Fitting a minibinder to a FeoA-like domain

How does a small protein cover a surface that mixes greasy side chains, exposed backbone and a positive charge? Nonpolar groups need partners of matching shape, while polar groups need compensation for any water they lose. That was the problem posed by this site on the ferrous iron transporter FeoA-like domain-containing protein from Gammaproteobacteria.

The target sequence was: MVTLADLKPGQSAHIKHIDTSKPGVIRLMVLGLIEGAVVRSEHAAIGGDPLEISLFGASISVRKQQAAFFEIVLEPLCD

The starting minibinder, 68 residues long, was: SGSSSESKALKKAVRELAKTVVKLFNKKAPGKKFAADVPVDKLSNEELRDIIKEARAMIKKLEKAIAS

In silico complex, binder last:
């Protein structure tokens, strides 16, 4: 299982499954981290947390703790 | 009739903001239909107020991105 916490800067993915029973997850869903949304990791802070995630040209910061509750499918990029 | 509370109003506002975010996503990706059915029933008033503030800021960011 690959989660949003595994997404590295420059990689894109779409959200496959969201564990809504976990704390902080609903907030991120309201902000647009919903099933099927395409996301891209832009940058991570020093230490790799929080992640800076792009949604349709707008960005949000996501802590790795919450990011781990979002299962993703990596989008292939040209080599 | 008299059972309305701030919590009910805040939950409604959060649901409407989530729908607005999805509407903006659908403008950016014609041909895809996103749906946001966000379970807000167990959130505290403090959490709901924080979410509303953040969602309004996110909507402004998305509107700028669409207008560009």
């Amino acid at each position: 299982m690959v989660t949003l916490a595994d997404l590295k800067p420059g990689q894109s993915a779409h959200i496959k499954h969201i564990d809504t029973s976990k704390p902080g997850v609903i907030r991120l869903m309201v902000l647009g981290l919903i099933e099927g949304a395409v996301v891209r990791s832009e940058h991570a802070a020093i230490g790799g947390d929080p992640l800076e995630i792009s949604l349709f040209g707008a960005s949000i910061s996501v802590r790795k703790q919450q990011a781990a509750f979002f299962e993703i499918v990596l989008e292939p990029l040209c080599d | 009739s008299g059972s309305s509370s701030e919590s009910k109003a805040l939950k409604k506002a959060v649901r409407e903001l989530a729908k607005t975010v999805v509407k903006l996503f659908n403008k950016k990706a014609p041909g895809k239909k996103f749906a946001a059915d966000v379970p807000v029933d167990k959130l505290s008033n403090e959490e709901l107020r924080d979410i509303i503030k953040e969602a309004r800021a996110m909507i402004k960011k998305l509107e700028k991105a669409i207008a560009s």

The binder engaged the target through two helices and the loop between them. Its Phe25 and Phe34 lay against target Ile34 and Phe56, its Ile51 and Glu54 met target Arg27, and its second helix continued past target Gly57 to Ile60. All structures and binding effects here were computed, and none was tested experimentally. Each mutant was made from the best design so far, the incumbent.

The first mutant combined A18L in the first helix with I51Y in the second, and ranked far lower than the start. Leu18 pressed more fully on target Val30, but Tyr51 traded isoleucine's contact with that valine for target Ile26. Binder Val14 and Val38 also left Val30, suggesting that the added bulk rearranged the local packing.

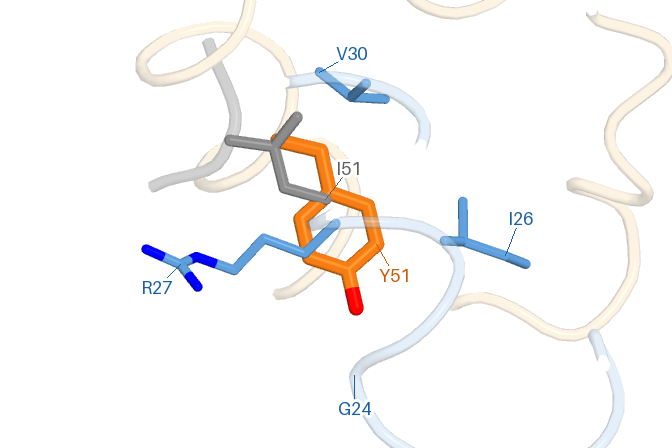
I51Y beside target Ile26, Arg27 and Val30, with the old side chain gray, the new one orange and target residues blue. Dashes in these pictures mark polar contacts in a single prediction; only those that persist from model to model count as bonds in the text.

S68Q, at the binder's C terminus, was predicted to be neutral. Neither serine nor glutamine kept hold of the target, and the starting design remained the incumbent.

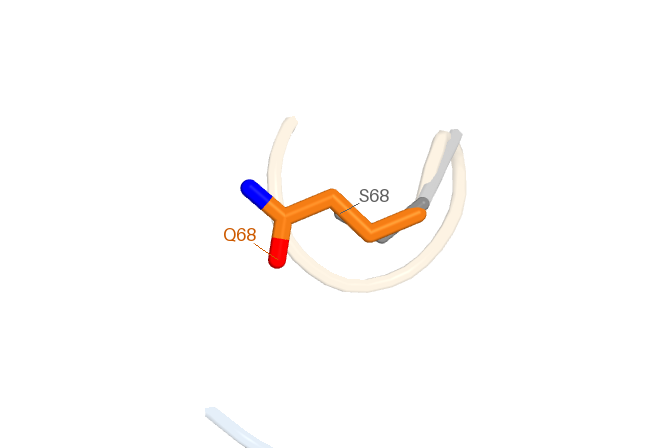
S68Q, with no target residue close enough to draw.

K60R, in the second helix, left the ranking about the same. It exchanged one positive side chain for another, neither with a lasting target contact, and was set aside.

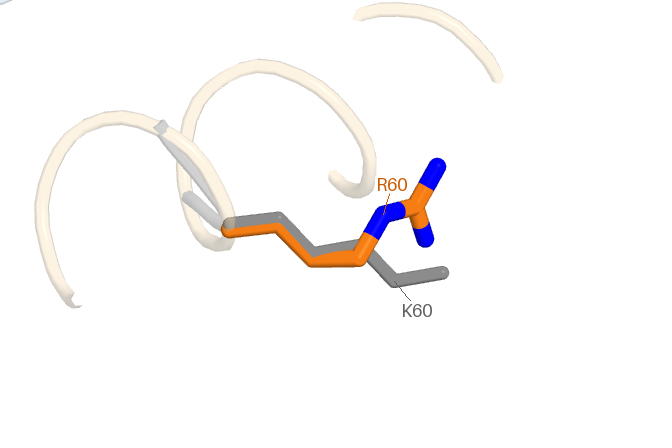
K60R, with no target residue nearby.

Pairing F25M with M58Q, one in each helix, produced a predicted gain. Met25 kept phenylalanine's contacts with target Gly32, Ile34 and Phe56, though not Leu55. Gln58 gave up target Leu55 and Ala58 but hydrogen-bonded to the backbone of target Leu31. Either methionine's flexibility or glutamine's amide could have helped, and both entered the new incumbent.

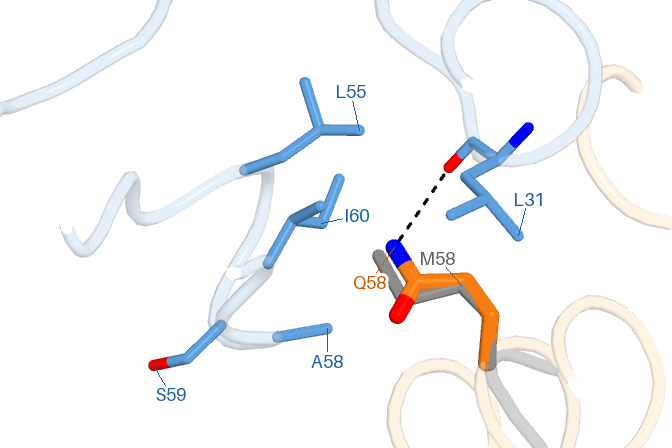
M58Q among target Leu31, Leu55, Ala58 and Ile60.

For M25Y alone, the predicted effect was negative. Tyrosine touched target Leu55 and Phe56 but lost Gly32 and Ile34, while binder Phe34 separated from Phe56. The rigid, hydroxyl-bearing ring apparently fitted this space less well, so methionine stayed.

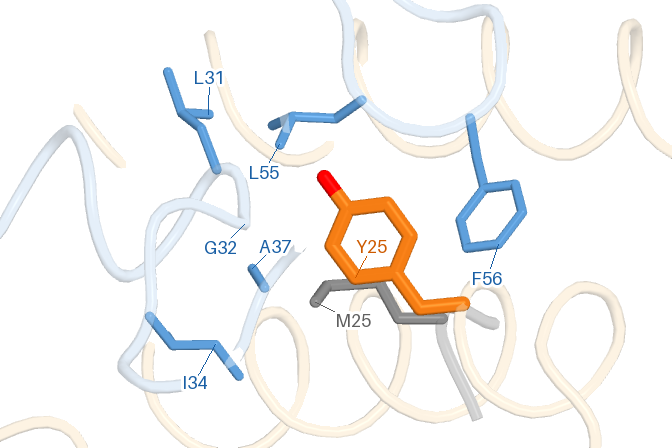
M25Y near target Gly32, Ile34, Leu55 and Phe56.

The mutant carrying M25V, A29W and A65H ranked lower than the incumbent. The short Val25 reached only target Phe56. In the loop, Trp29 added a contact with the target's Val38, and in the second helix His65 hydrogen-bonded to the backbone of target Gly57. Lost packing at position 25 may have outweighed these additions, though no mutation was isolated.

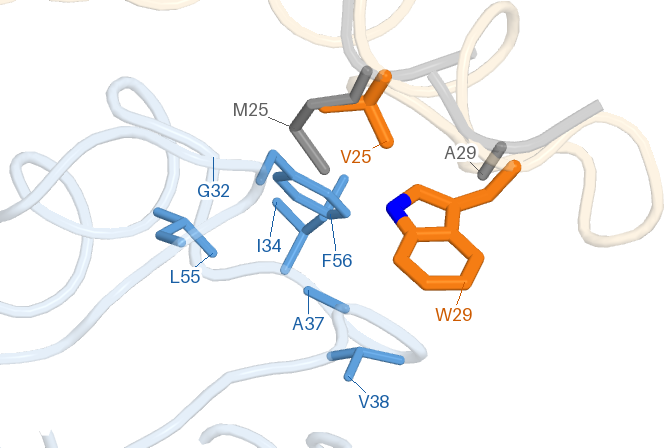
M25V and A29W with target Gly32, Ile34, Val38 and Phe56.

Together, A13R, K19R and E54D were predicted to be beneficial, and all were carried forward. Neither arginine in the first helix engaged the target steadily. Asp54 kept the salt bridge to target Arg27 while shedding glutamate's packing against Arg27 and Leu31. A shorter acid might form that ion pair with less loss of freedom, but its contribution could not be separated from the arginines'.

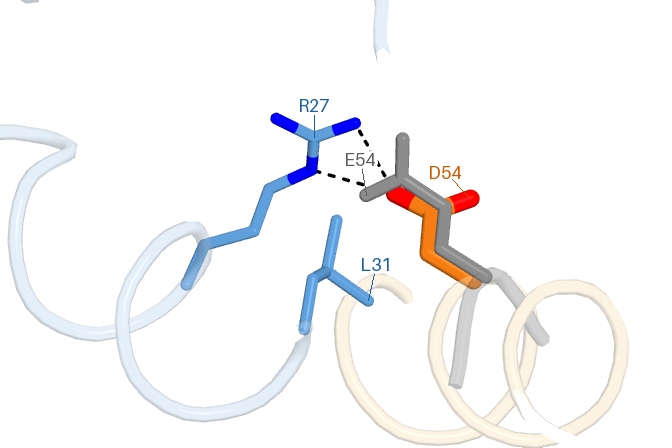
E54D beside target Arg27 and Leu31.

Combining V14F, V40Y and D54H brought a large predicted loss. Phe14 reached target Ile26 and Val30 from the first helix, whereas Tyr40 in the loop found no stable partner. His54, lacking a negative charge, lost the salt bridge to target Arg27. That was one plausible cause, and crowding was another, since binder Val38 came away from target Val30.

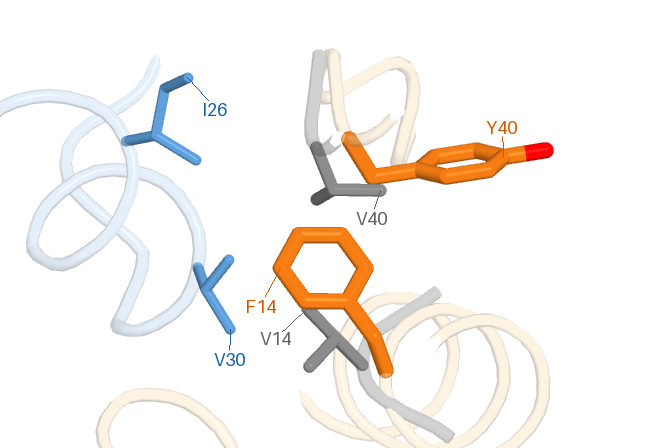
V14F and V40Y with target Ile26 and Val30.

The loop mutation A35K made no appreciable predicted difference and was not kept. Lysine, like alanine, only grazed target Ile34.

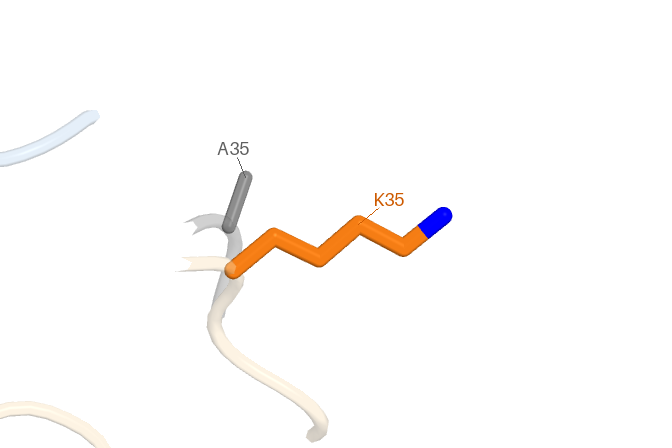
A35K, with no target residue within drawing range.

E16D with Q58M ranked level with the incumbent, which stayed. Binder position 16 had no steady contact with either acid. Restoring Met58 removed the hydrogen bond to target Leu31 and recovered packing on target Leu55 and Ala58. The two arrangements seemed comparable, which cautioned against crediting the earlier gain to that hydrogen bond.

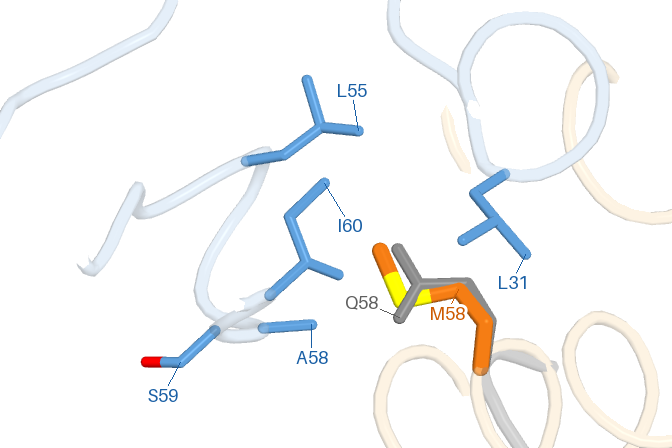
Q58M among target Leu31, Leu55, Ala58 and Ile60.

With I51E and L62G, both in the second helix, the predicted effect was strongly negative. Ile51 had rested on target Arg27 and Val30, and Leu62 on target Ala58. The mutant could not be placed reliably on the target, so its contacts were unknown. A charge beside nonpolar Val30 and a helix-loosening glycine were both possible culprits.

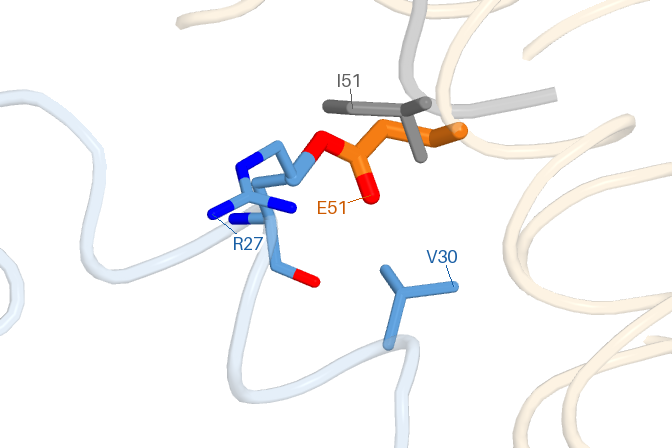
I51E near target Arg27 and Val30.

V14Y with D54T ranked far lower. Tyr14 lay against target Val30 and Thr54 against target Val30 and Leu31, but the salt bridge disappeared, and binder Val38 again left Val30. New packing apparently could not compensate. As before, a ring at position 14 accompanied removal of the acid, so the blame could not be divided.

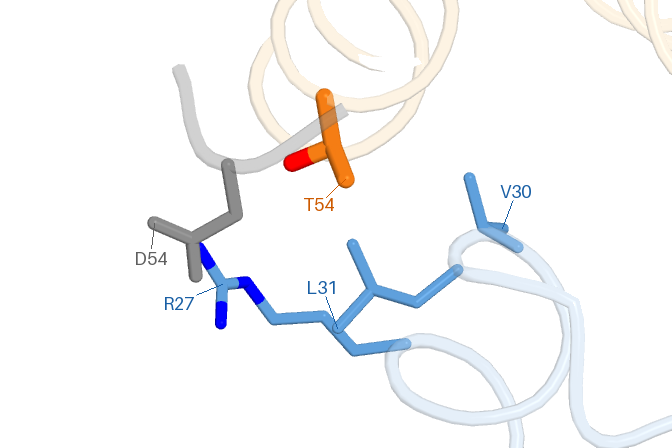
D54T beside target Arg27, Val30 and Leu31.

The combination of M25Y, F34K and R56K was predicted to be deleterious, leaving the incumbent in place. Tyr25 exchanged methionine's contacts with target Gly32, Ile34 and Phe56 for Leu55 alone. In the loop, Lys34 only brushed target Ile34, giving up the surface that phenylalanine had covered. Neither residue at binder position 56, in the second helix, held on to the target. Tyrosine had already ranked lower by itself, so any added cost of a charge in this nonpolar cluster remained uncertain.

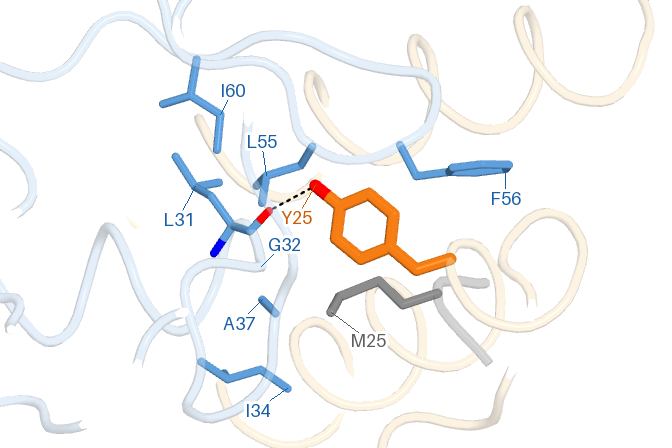
M25Y among target Gly32, Ile34, Leu55 and Phe56.

S7A, early in the first helix, had a neutral predicted effect and was dropped. Neither side chain made a persistent contact with the target.

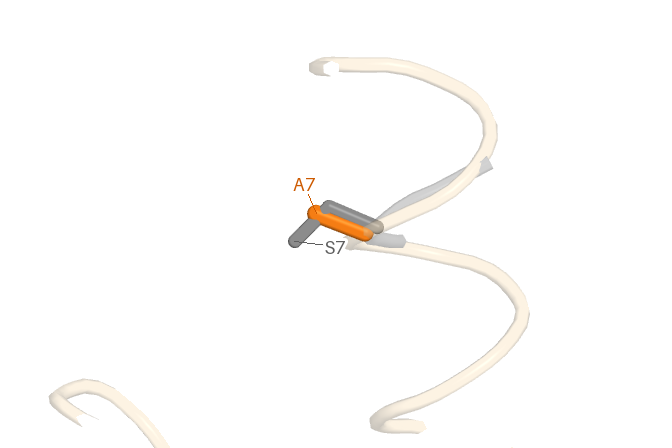
S7A, with no target residue near enough to appear.

K28A, at the far end of that helix, gave a predicted gain and became the incumbent. Alanine still touched target Phe56, and binder Met25 now reached target Leu55 as well. Trimming the long, charged lysine may have let this nonpolar cluster settle more closely.

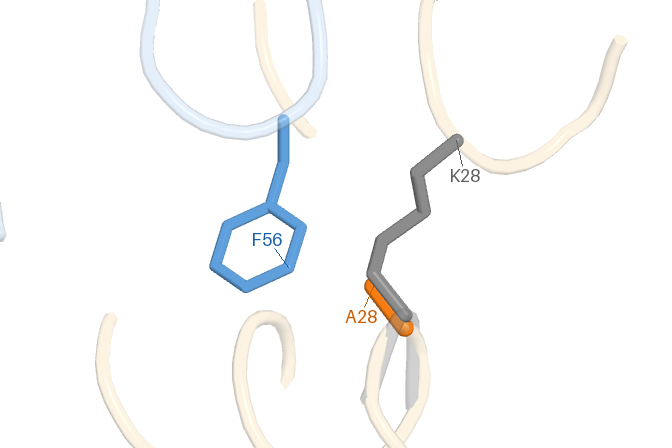
K28A beside target Phe56.

On this new background, A35K was predicted to be neutral. Both residues again merely brushed target Ile34, and alanine was retained.

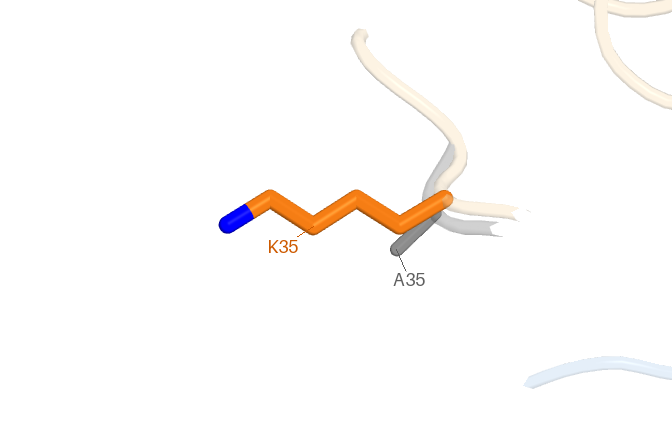
A35K, shown without any neighboring target residue.

F34I, in the loop, was predicted to be deleterious. Phenylalanine had spanned target Ile34, Gly36, Ala37 and Phe56, whereas isoleucine only skimmed target Ile34 and Glu35. Binder Met25 also lost target Ile34 and Leu55, suggesting that the broad ring both covered the surface and supported its neighbor.

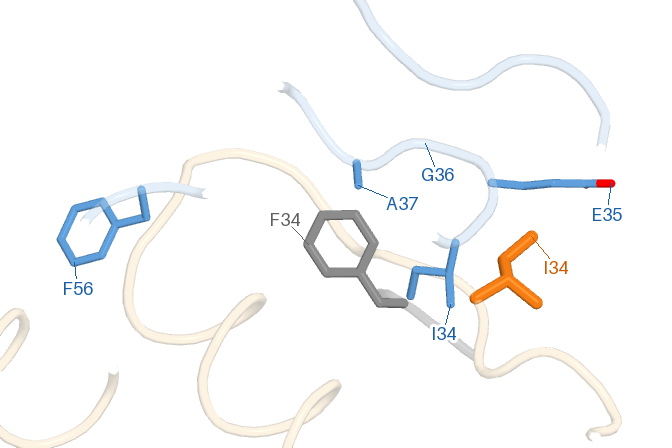
F34I with target Ile34, Glu35, Gly36, Ala37 and Phe56.

The best design overall therefore carried A13R, K19R, F25M, K28A, E54D and M58Q. It ranked far higher than the start, and its interface was predicted with confidence.

Its sequence was: SGSSSESKALKKRVRELARTVVKLMNKAAPGKKFAADVPVDKLSNEELRDIIKDARAQIKKLEKAIAS

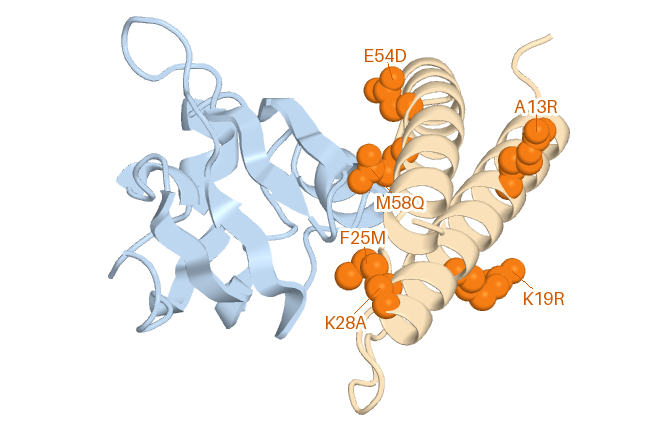
The final complex, with the target pale blue, the binder pale orange and side chains that differ from the start as orange spheres.

What, then, did this target want? Around target Ile34, Leu55 and Phe56, the predictions favored a nonpolar binder cluster with flexible methionine at 25, small alanine at 28 and aromatic phenylalanine at 34. At target Arg27 and Val30, they favored designs with isoleucine at binder position 51 and an acid at 54, although neither position was changed alone. Binder position 58 appeared to accept either a hydrogen-bonding glutamine or a nonpolar methionine against target Leu31.

The predictions argued against tyrosine at binder position 25 and isoleucine at 34. With less certainty, because the mutations came in groups, they also disfavored valine at 25, extra bulk at 14, 18 or 51, a charge at 34 or 51, glycine at 62, and giving up the salt bridge to target Arg27.